Designing an antibody against an archaeal cupin

The target is a cupin domain-containing protein from a Candidatus Bathyarchaeota archaeon. Its binding site spans several strands and loops, together with the C-terminal tail. The structures and binding effects described here are all predictions; nothing has been measured.

Target sequence: MEAKVVREEEARKITEFGGVIKEYVMGDTVHFLVGYFKPGETMKPHYHVEPEEVYYVIKGRGKVLLGEDWIPVEKGTAIYIPPKLVHTLTNTGDEELVMAFLHAPPEKGTLKLVERKE

Starting antibody Fv: VH: EVQLVESGAEVKKPGASVKVSCKASGYDFEVYQIHWVRQAPGQRLEWMGWIYSNKGKTKYSQKFQDRVTITRDTSASTAYMELSSLRSEDTAIYYCARERFLYDYDEGLRLIKFLYYWGQGTLVTVSS VL: QSALTQPASVSGSPGQSITISCTGTSSDVWDFDDVSWFQQHPGKAPKLMLYDASKRPSGVSSRFSGSKSGNTASLTISGLQAEDEADYYCSSFDFSFRAVFGGGTKLTVL

Backbone model:
């Protein structure tokens, strides 16, 4: 795979999981995205079957669900998430939460959403 | 299809230990808790504990915490319950059950948990 | 382990409605909004009939309904049938994430 530079306006926009997620890179072994969440916005709870994931807080603050535990996070925090662990995030601040997402291997649509109460 | 299949009936003497297995299939084993619940003849259901399969974290009933050990083998998708220092009062059917959970988005992602899937039960008889 | 109190037995005739209560000792110990109800026939594993106090899982008859008020949850079975004769248990999780079962109620259909 050749080296490339991806600017924000070129990243693929994903809105189906909550907030706005922009996919910058889907490489052979790594997958890099950035999510933008308004105050109070929450991503849909889910887990990945194969990928390991790292969350990194670029800006703002919130809380991250890891299984049954909610962990407060702020700018400069990294979170390792193993395969098959339910996780999500909520913006608990009063400004935009900007979160980097790294998957290895790439998440190719195999994630599973947790059931929602009807 | 989610299935939980338990090991066969056991006969034990007082003072011995028993280890009941619960083989899971039809779902991602690491994601969900497995609970152990027993029922002595003519008695109520008694919760013994749970294990989160991913990390092996456990929680035990105060009644059983000194004698019960719950473990798992992730590669075999199997949970185990071991009860030590058996007494005649431990004669019971031992069930494994898998949690199911939902999130209520209208209530701040309130977690709703319930024991939906059950094994067939394992009779353990402790005779002196 | 926190106590959930159920009547030891209830009875009804075919076609009638019956109600089984489940009363907790304190809301400080367990979450009344997350009450489950189980039906158990002799020799069988428990079957979930209701969760979240009032919700039916797929495949459970609408004859089974639930409600709560204060520290008491209730299971109501309408149009009582012979196959409803069984033991019924309420359960919930305490704030330490331990499950608690009620003592059970034997339903007899006369």

Numbering runs sequentially along each chain. Antibody residues are marked HC (heavy chain) or LC (light chain), and unmarked residues belong to the target. Each variant is made from, and compared with, the best design so far: the incumbent.

1. HC Gln33→Asp, Ile112→Val and Lys113→Arg together appear detrimental to predicted binding. In the incumbent, HC Gln33 hydrogen-bonds to Glu68, HC Lys113 forms a salt bridge with it, and HC Ile112 rests against Lys117. Aspartate near Glu68 could be repulsive, but the variant cannot be placed reliably enough to tell.

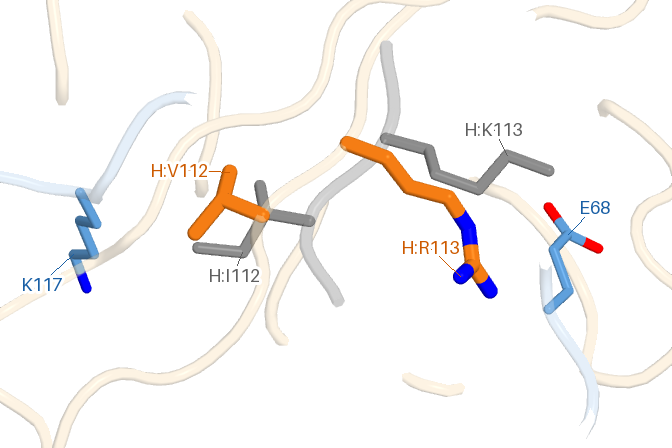
HC Lys113→Arg and Ile112→Val near Glu68 and Lys117, laid onto the earlier pose, with old side chains gray, new ones orange and target residues blue. Here and below, any dashes link polar atoms that lie close in one sampled model; the discussion ignores those that don't recur across predictions.

2. By the model's reckoning, the variant with HC Glu30→Thr, Tyr52→Phe and Asp104→Gly is a weaker binder. HC Tyr52 only grazes Glu68, but HC Glu30 and Asp104 pair with Lys84 and Lys117, respectively. The new pose is uncertain, though removing both charges is a plausible cost.

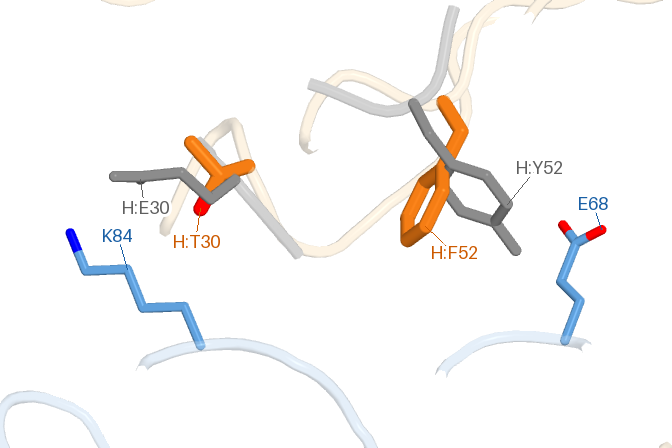
HC Tyr52→Phe and Glu30→Thr, with Glu68 and Lys84.

3. The variant carrying HC Leu102→Ala and LC Phe32→Tyr behaves as a compromised binder in the prediction. HC Leu102 lies against Glu115 and Lys117, while LC Phe32 has no stable contact. Without a dependable new pose, the cause remains open.

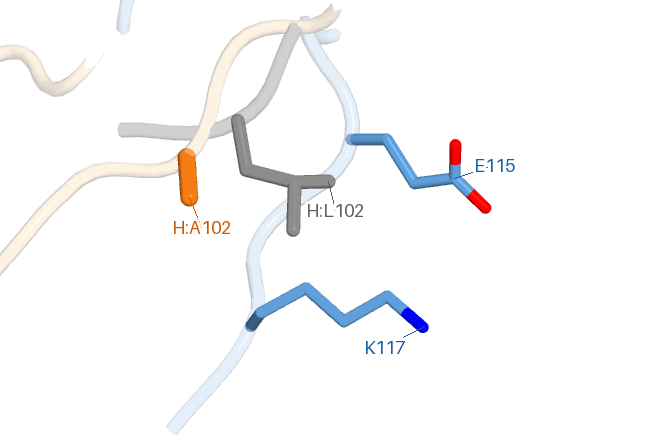
HC Leu102→Ala beside Glu115 and Lys117.

4. With HC Arg100→Ser, Leu102→Val and Tyr103→Phe, the modelled interface binds worse. All three positions meet the tail, where HC Tyr103 makes backbone hydrogen bonds to Glu115 and Lys117. Phenylalanine could keep those, but serine cannot replace HC Arg100's salt bridge to Glu115. That loss may matter, though no trustworthy pose emerges.

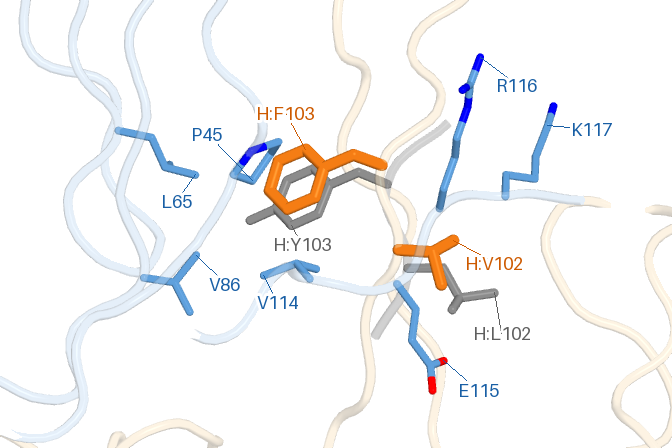
HC Tyr103→Phe and Leu102→Val among Pro45, Leu65, Val86 and tail residues 114–117.

5. HC Leu102→Asn with Leu109→Ile appears unfavorable for computed binding. The original leucines cover, respectively, part of the tail and a patch of Thr42, Pro45 and Trp70. Added polarity or altered branching might spoil that fit, but the variant's placement is unresolved.

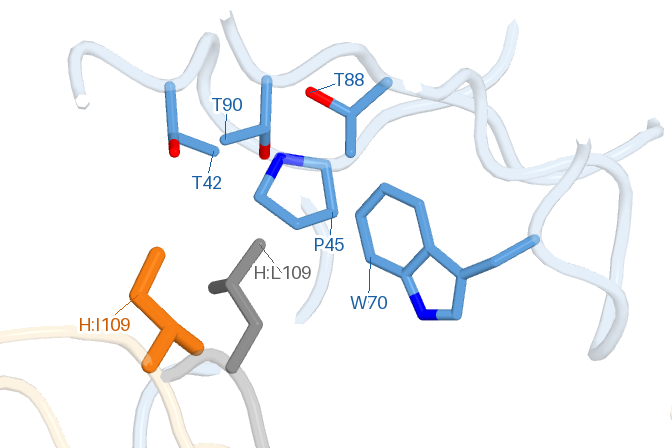
HC Leu109→Ile, laid onto the earlier pose, near Thr42, Pro45 and Trp70.

6. The model rates the variant with HC Phe101→Ile and Tyr105→Phe a much stronger binder. HC Ile101 meets Glu68, where the old ring touched Val86 and Val114, and HC Tyr103 now reaches Val86. HC Phe105 trades Lys44 for Pro45 while keeping Arg116. The aromatic rings may sit better on this nonpolar surface, although neither change is tested alone. This variant becomes the incumbent.

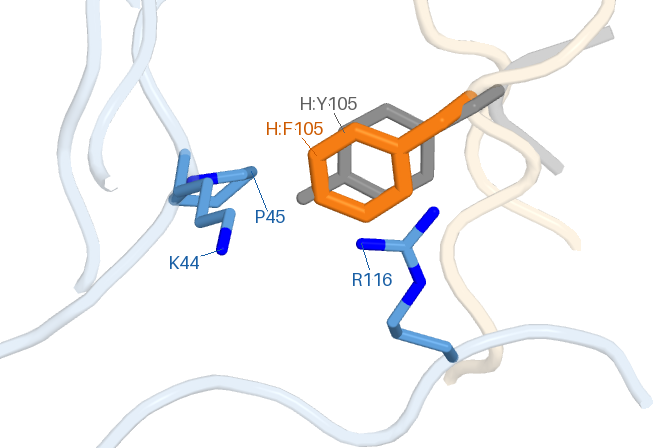
HC Tyr105→Phe, with Lys44, Pro45 and Arg116.

7. The HC Glu30→Leu, Tyr103→Phe variant is predicted to behave as a severely compromised binder. Leucine cannot maintain HC Glu30's salt bridge to Lys84, whereas phenylalanine retains the ring that covers Pro45, Val86 and Val114. The lost charge is the likelier culprit, but there is no reliable pose to check.

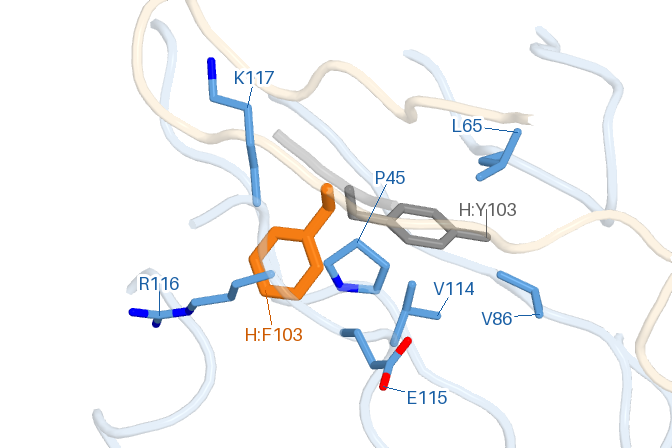
HC Tyr103→Phe, with Pro45, Leu65, Val86 and tail residues 114–117.

8. With HC Asp28→Glu and Phe105→Tyr, the predicted interface binds far worse. The longer HC Glu28 touches Val49, loses the hydrogen bond to Tyr47 and switches its salt bridge from Lys112 to Lys84. HC Tyr105 leaves Pro45 and only brushes Arg116, while HC Tyr103 loses Val86. The third heavy-chain loop, CDR-H3, seems less well seated.

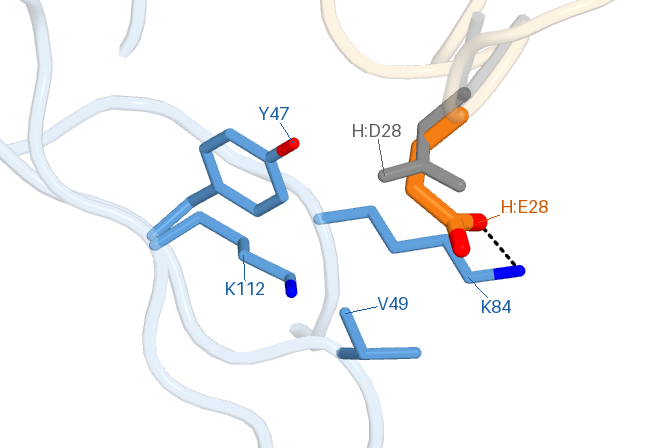
HC Asp28→Glu among Tyr47, Val49, Lys84 and Lys112.

9. HC Ile101→Trp, Asp104→Tyr and Gly108→Phe appear strongly detrimental in the model. HC Trp101 contacts Gly67 instead of Glu68, HC Tyr104 touches Lys117 without the former salt bridge, and HC Phe108 finds no lasting partner. HC Phe105 also loses Pro45 and Arg116, suggesting that the added bulk displaces the loop.

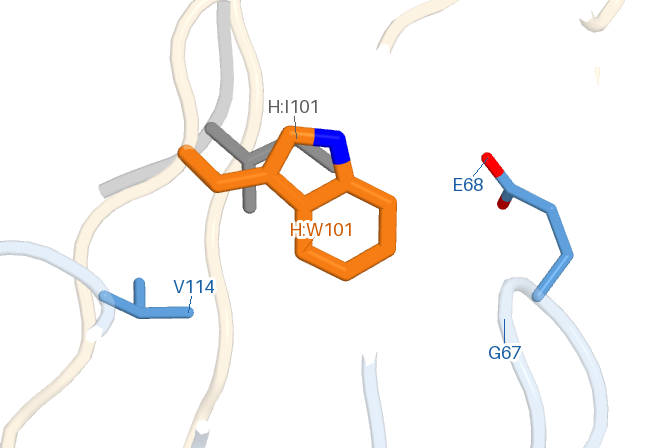
HC Ile101→Trp near Gly67, Glu68 and Val114.

10. By the model's reckoning, combining HC Asp28→Glu and Phe105→Tyr with LC Phe97→Lys gives a stronger binder. Only the light-chain change separates this from variant 8, so it earns the credit. Where phenylalanine had no persistent contact, LC Lys97 forms a salt bridge with Asp69 and hydrogen-bonds to the Glu68 backbone. A long, positive side chain suits this acidic loop and may steady the whole pose: HC Tyr105 now holds Pro45 and Arg116. All three changes carry forward.

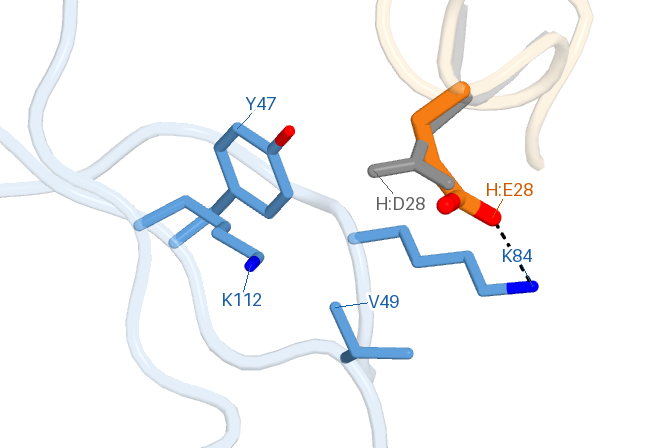
HC Asp28→Glu, with Tyr47, Val49, Lys84 and Lys112.

11. The variant with HC Lys55→Trp, Tyr103→Gln and Tyr105→Ile is modelled as a badly compromised binder. HC Trp55 adds Leu85 to the existing Pro82 contact. However, HC Gln103 loses Val86, Val114 and the backbone bond to Lys117, and HC Ile105 loses Pro45. Giving up both rings probably leaves this nonpolar surface poorly covered.

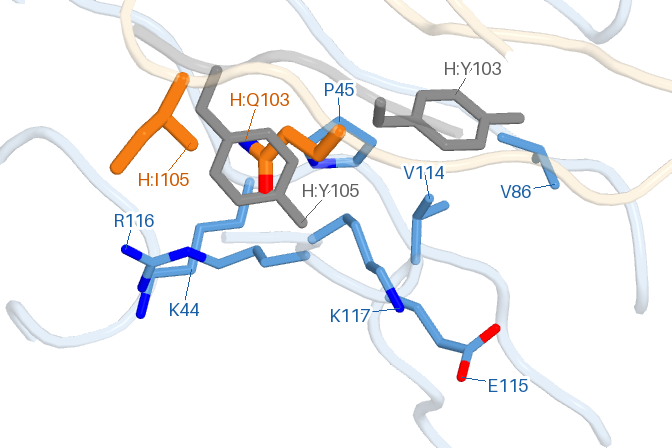
HC Tyr103→Gln and Tyr105→Ile, with Lys44, Pro45, Val86 and tail residues 114–117.

12. With HC Lys55→Leu, Leu102→Ala, Tyr103→Phe and Phe114→Arg, the computed interface binds better. HC Phe103 keeps the tyrosine's contacts and adds Leu65, a fitting neighbor for a ring without a hydroxyl. HC Arg114 forms a salt bridge with Glu115 from a previously idle position. HC Leu55 lets go of Pro82, and HC Ala102 keeps Glu115 but not Lys117. Elsewhere, HC Lys57 pairs with Asp69. The alanine and phenylalanine both occurred in losing variants, so their value may depend on context, and no single change can claim the gain. All four join the incumbent.

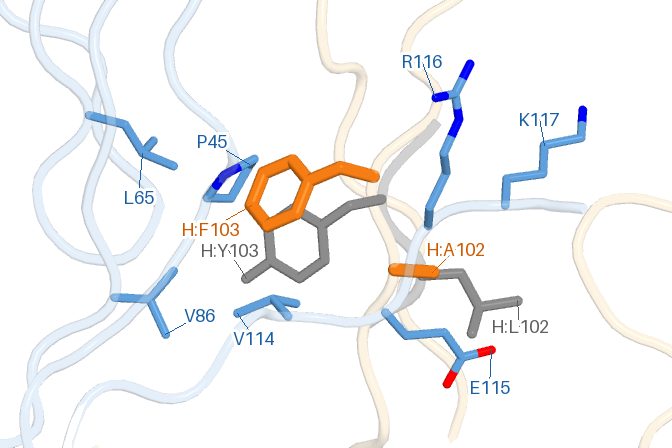
HC Tyr103→Phe and Leu102→Ala among Pro45, Leu65, Val86 and tail residues 114–117.

13. HC Glu28→Asp, Tyr52→Leu and Ile101→Leu, with LC Lys55→Glu, appear very harmful to predicted binding. HC Asp28 recovers its bonds to Tyr47 and Lys112 but gives up Val49 and the Lys84 salt bridge. LC Glu55 meets Lys117 without forming a charge pair. HC Leu52 loses Gly67 and HC Leu101 only skims Val114, so looser packing may outweigh the gains.

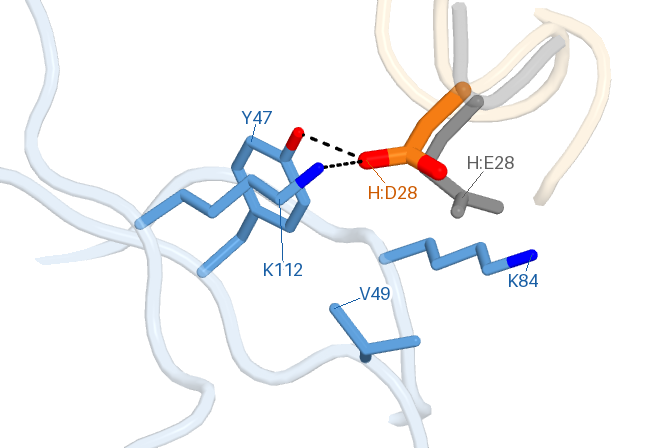
HC Glu28→Asp among Tyr47, Val49, Lys84 and Lys112.

14. The model judges the variant with HC Arg100→Lys, HC Ile101→Arg and LC Lys97→Ser a much weaker binder. HC Arg101 keeps Val114 and hydrogen-bonds to the Gly67 backbone. But HC Lys100, though still positive, loses the Glu115 salt bridge, and LC Ser97 offers Glu68 a hydrogen bond where lysine paired with both Glu68 and Asp69. The missing charge pairs are a likely explanation.

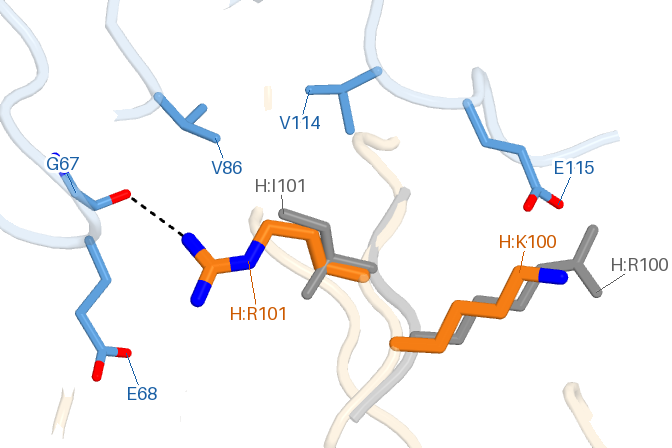
HC Ile101→Arg and Arg100→Lys, with Gly67, Glu68, Val86, Val114 and Glu115.

15. The variant carrying HC Glu28→Asn, Ile101→His and Arg114→Asn behaves as a far poorer binder in the prediction. The neutral asparagines forfeit the salt bridges to Lys84 and Glu115, and HC His101 shifts from Val114 to Glu68. LC Lys97 also loses its bond to the Glu68 backbone. Weaker electrostatic attraction probably contributes.

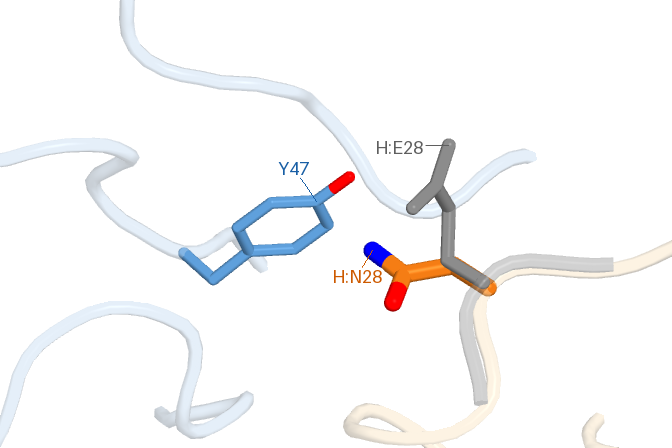
HC Glu28→Asn near Tyr47, with the old binder laid onto the new pose.

Variant 12 is the best design overall, with a confidently modelled interface and far better predicted binding than the start.

Final sequence: VH: EVQLVESGAEVKKPGASVKVSCKASGYEFEVYQIHWVRQAPGQRLEWMGWIYSNLGKTKYSQKFQDRVTITRDTSASTAYMELSSLRSEDTAIYYCARERIAFDYDEGLRLIKRLYYWGQGTLVTVSS VL: QSALTQPASVSGSPGQSITISCTGTSSDVWDFDDVSWFQQHPGKAPKLMLYDASKRPSGVSSRFSGSKSGNTASLTISGLQAEDEADYYCSSFDFSKRAVFGGGTKLTVL

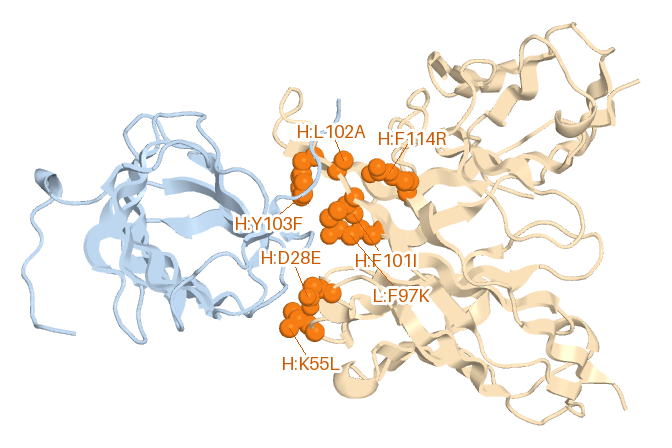
The final complex, with the target pale blue, the binder pale orange and side chains that differ from the start as orange spheres.

The predictions favor a nonpolar center ringed by matched charges. HC 103 suits an aromatic ring over Pro45, Leu65, Val86 and Val114, with its backbone bonded to the tail. Beside it, the best designs keep an aromatic at HC 105, leucine at HC 109 and isoleucine at HC 101.

Around that center, the model prefers acids at HC 28 and 30 for Lys84 and at HC 104 for Lys117, and arginines at HC 100 and 114 for Glu115. Lysines at HC 57, HC 113 and LC 97 complement Glu68 and Asp69, and LC Lys97 has the most direct support. The predictions argue against neutralizing these charges, removing the rings or crowding CDR-H3 with bulky residues, though most of that evidence comes from changes made in combination.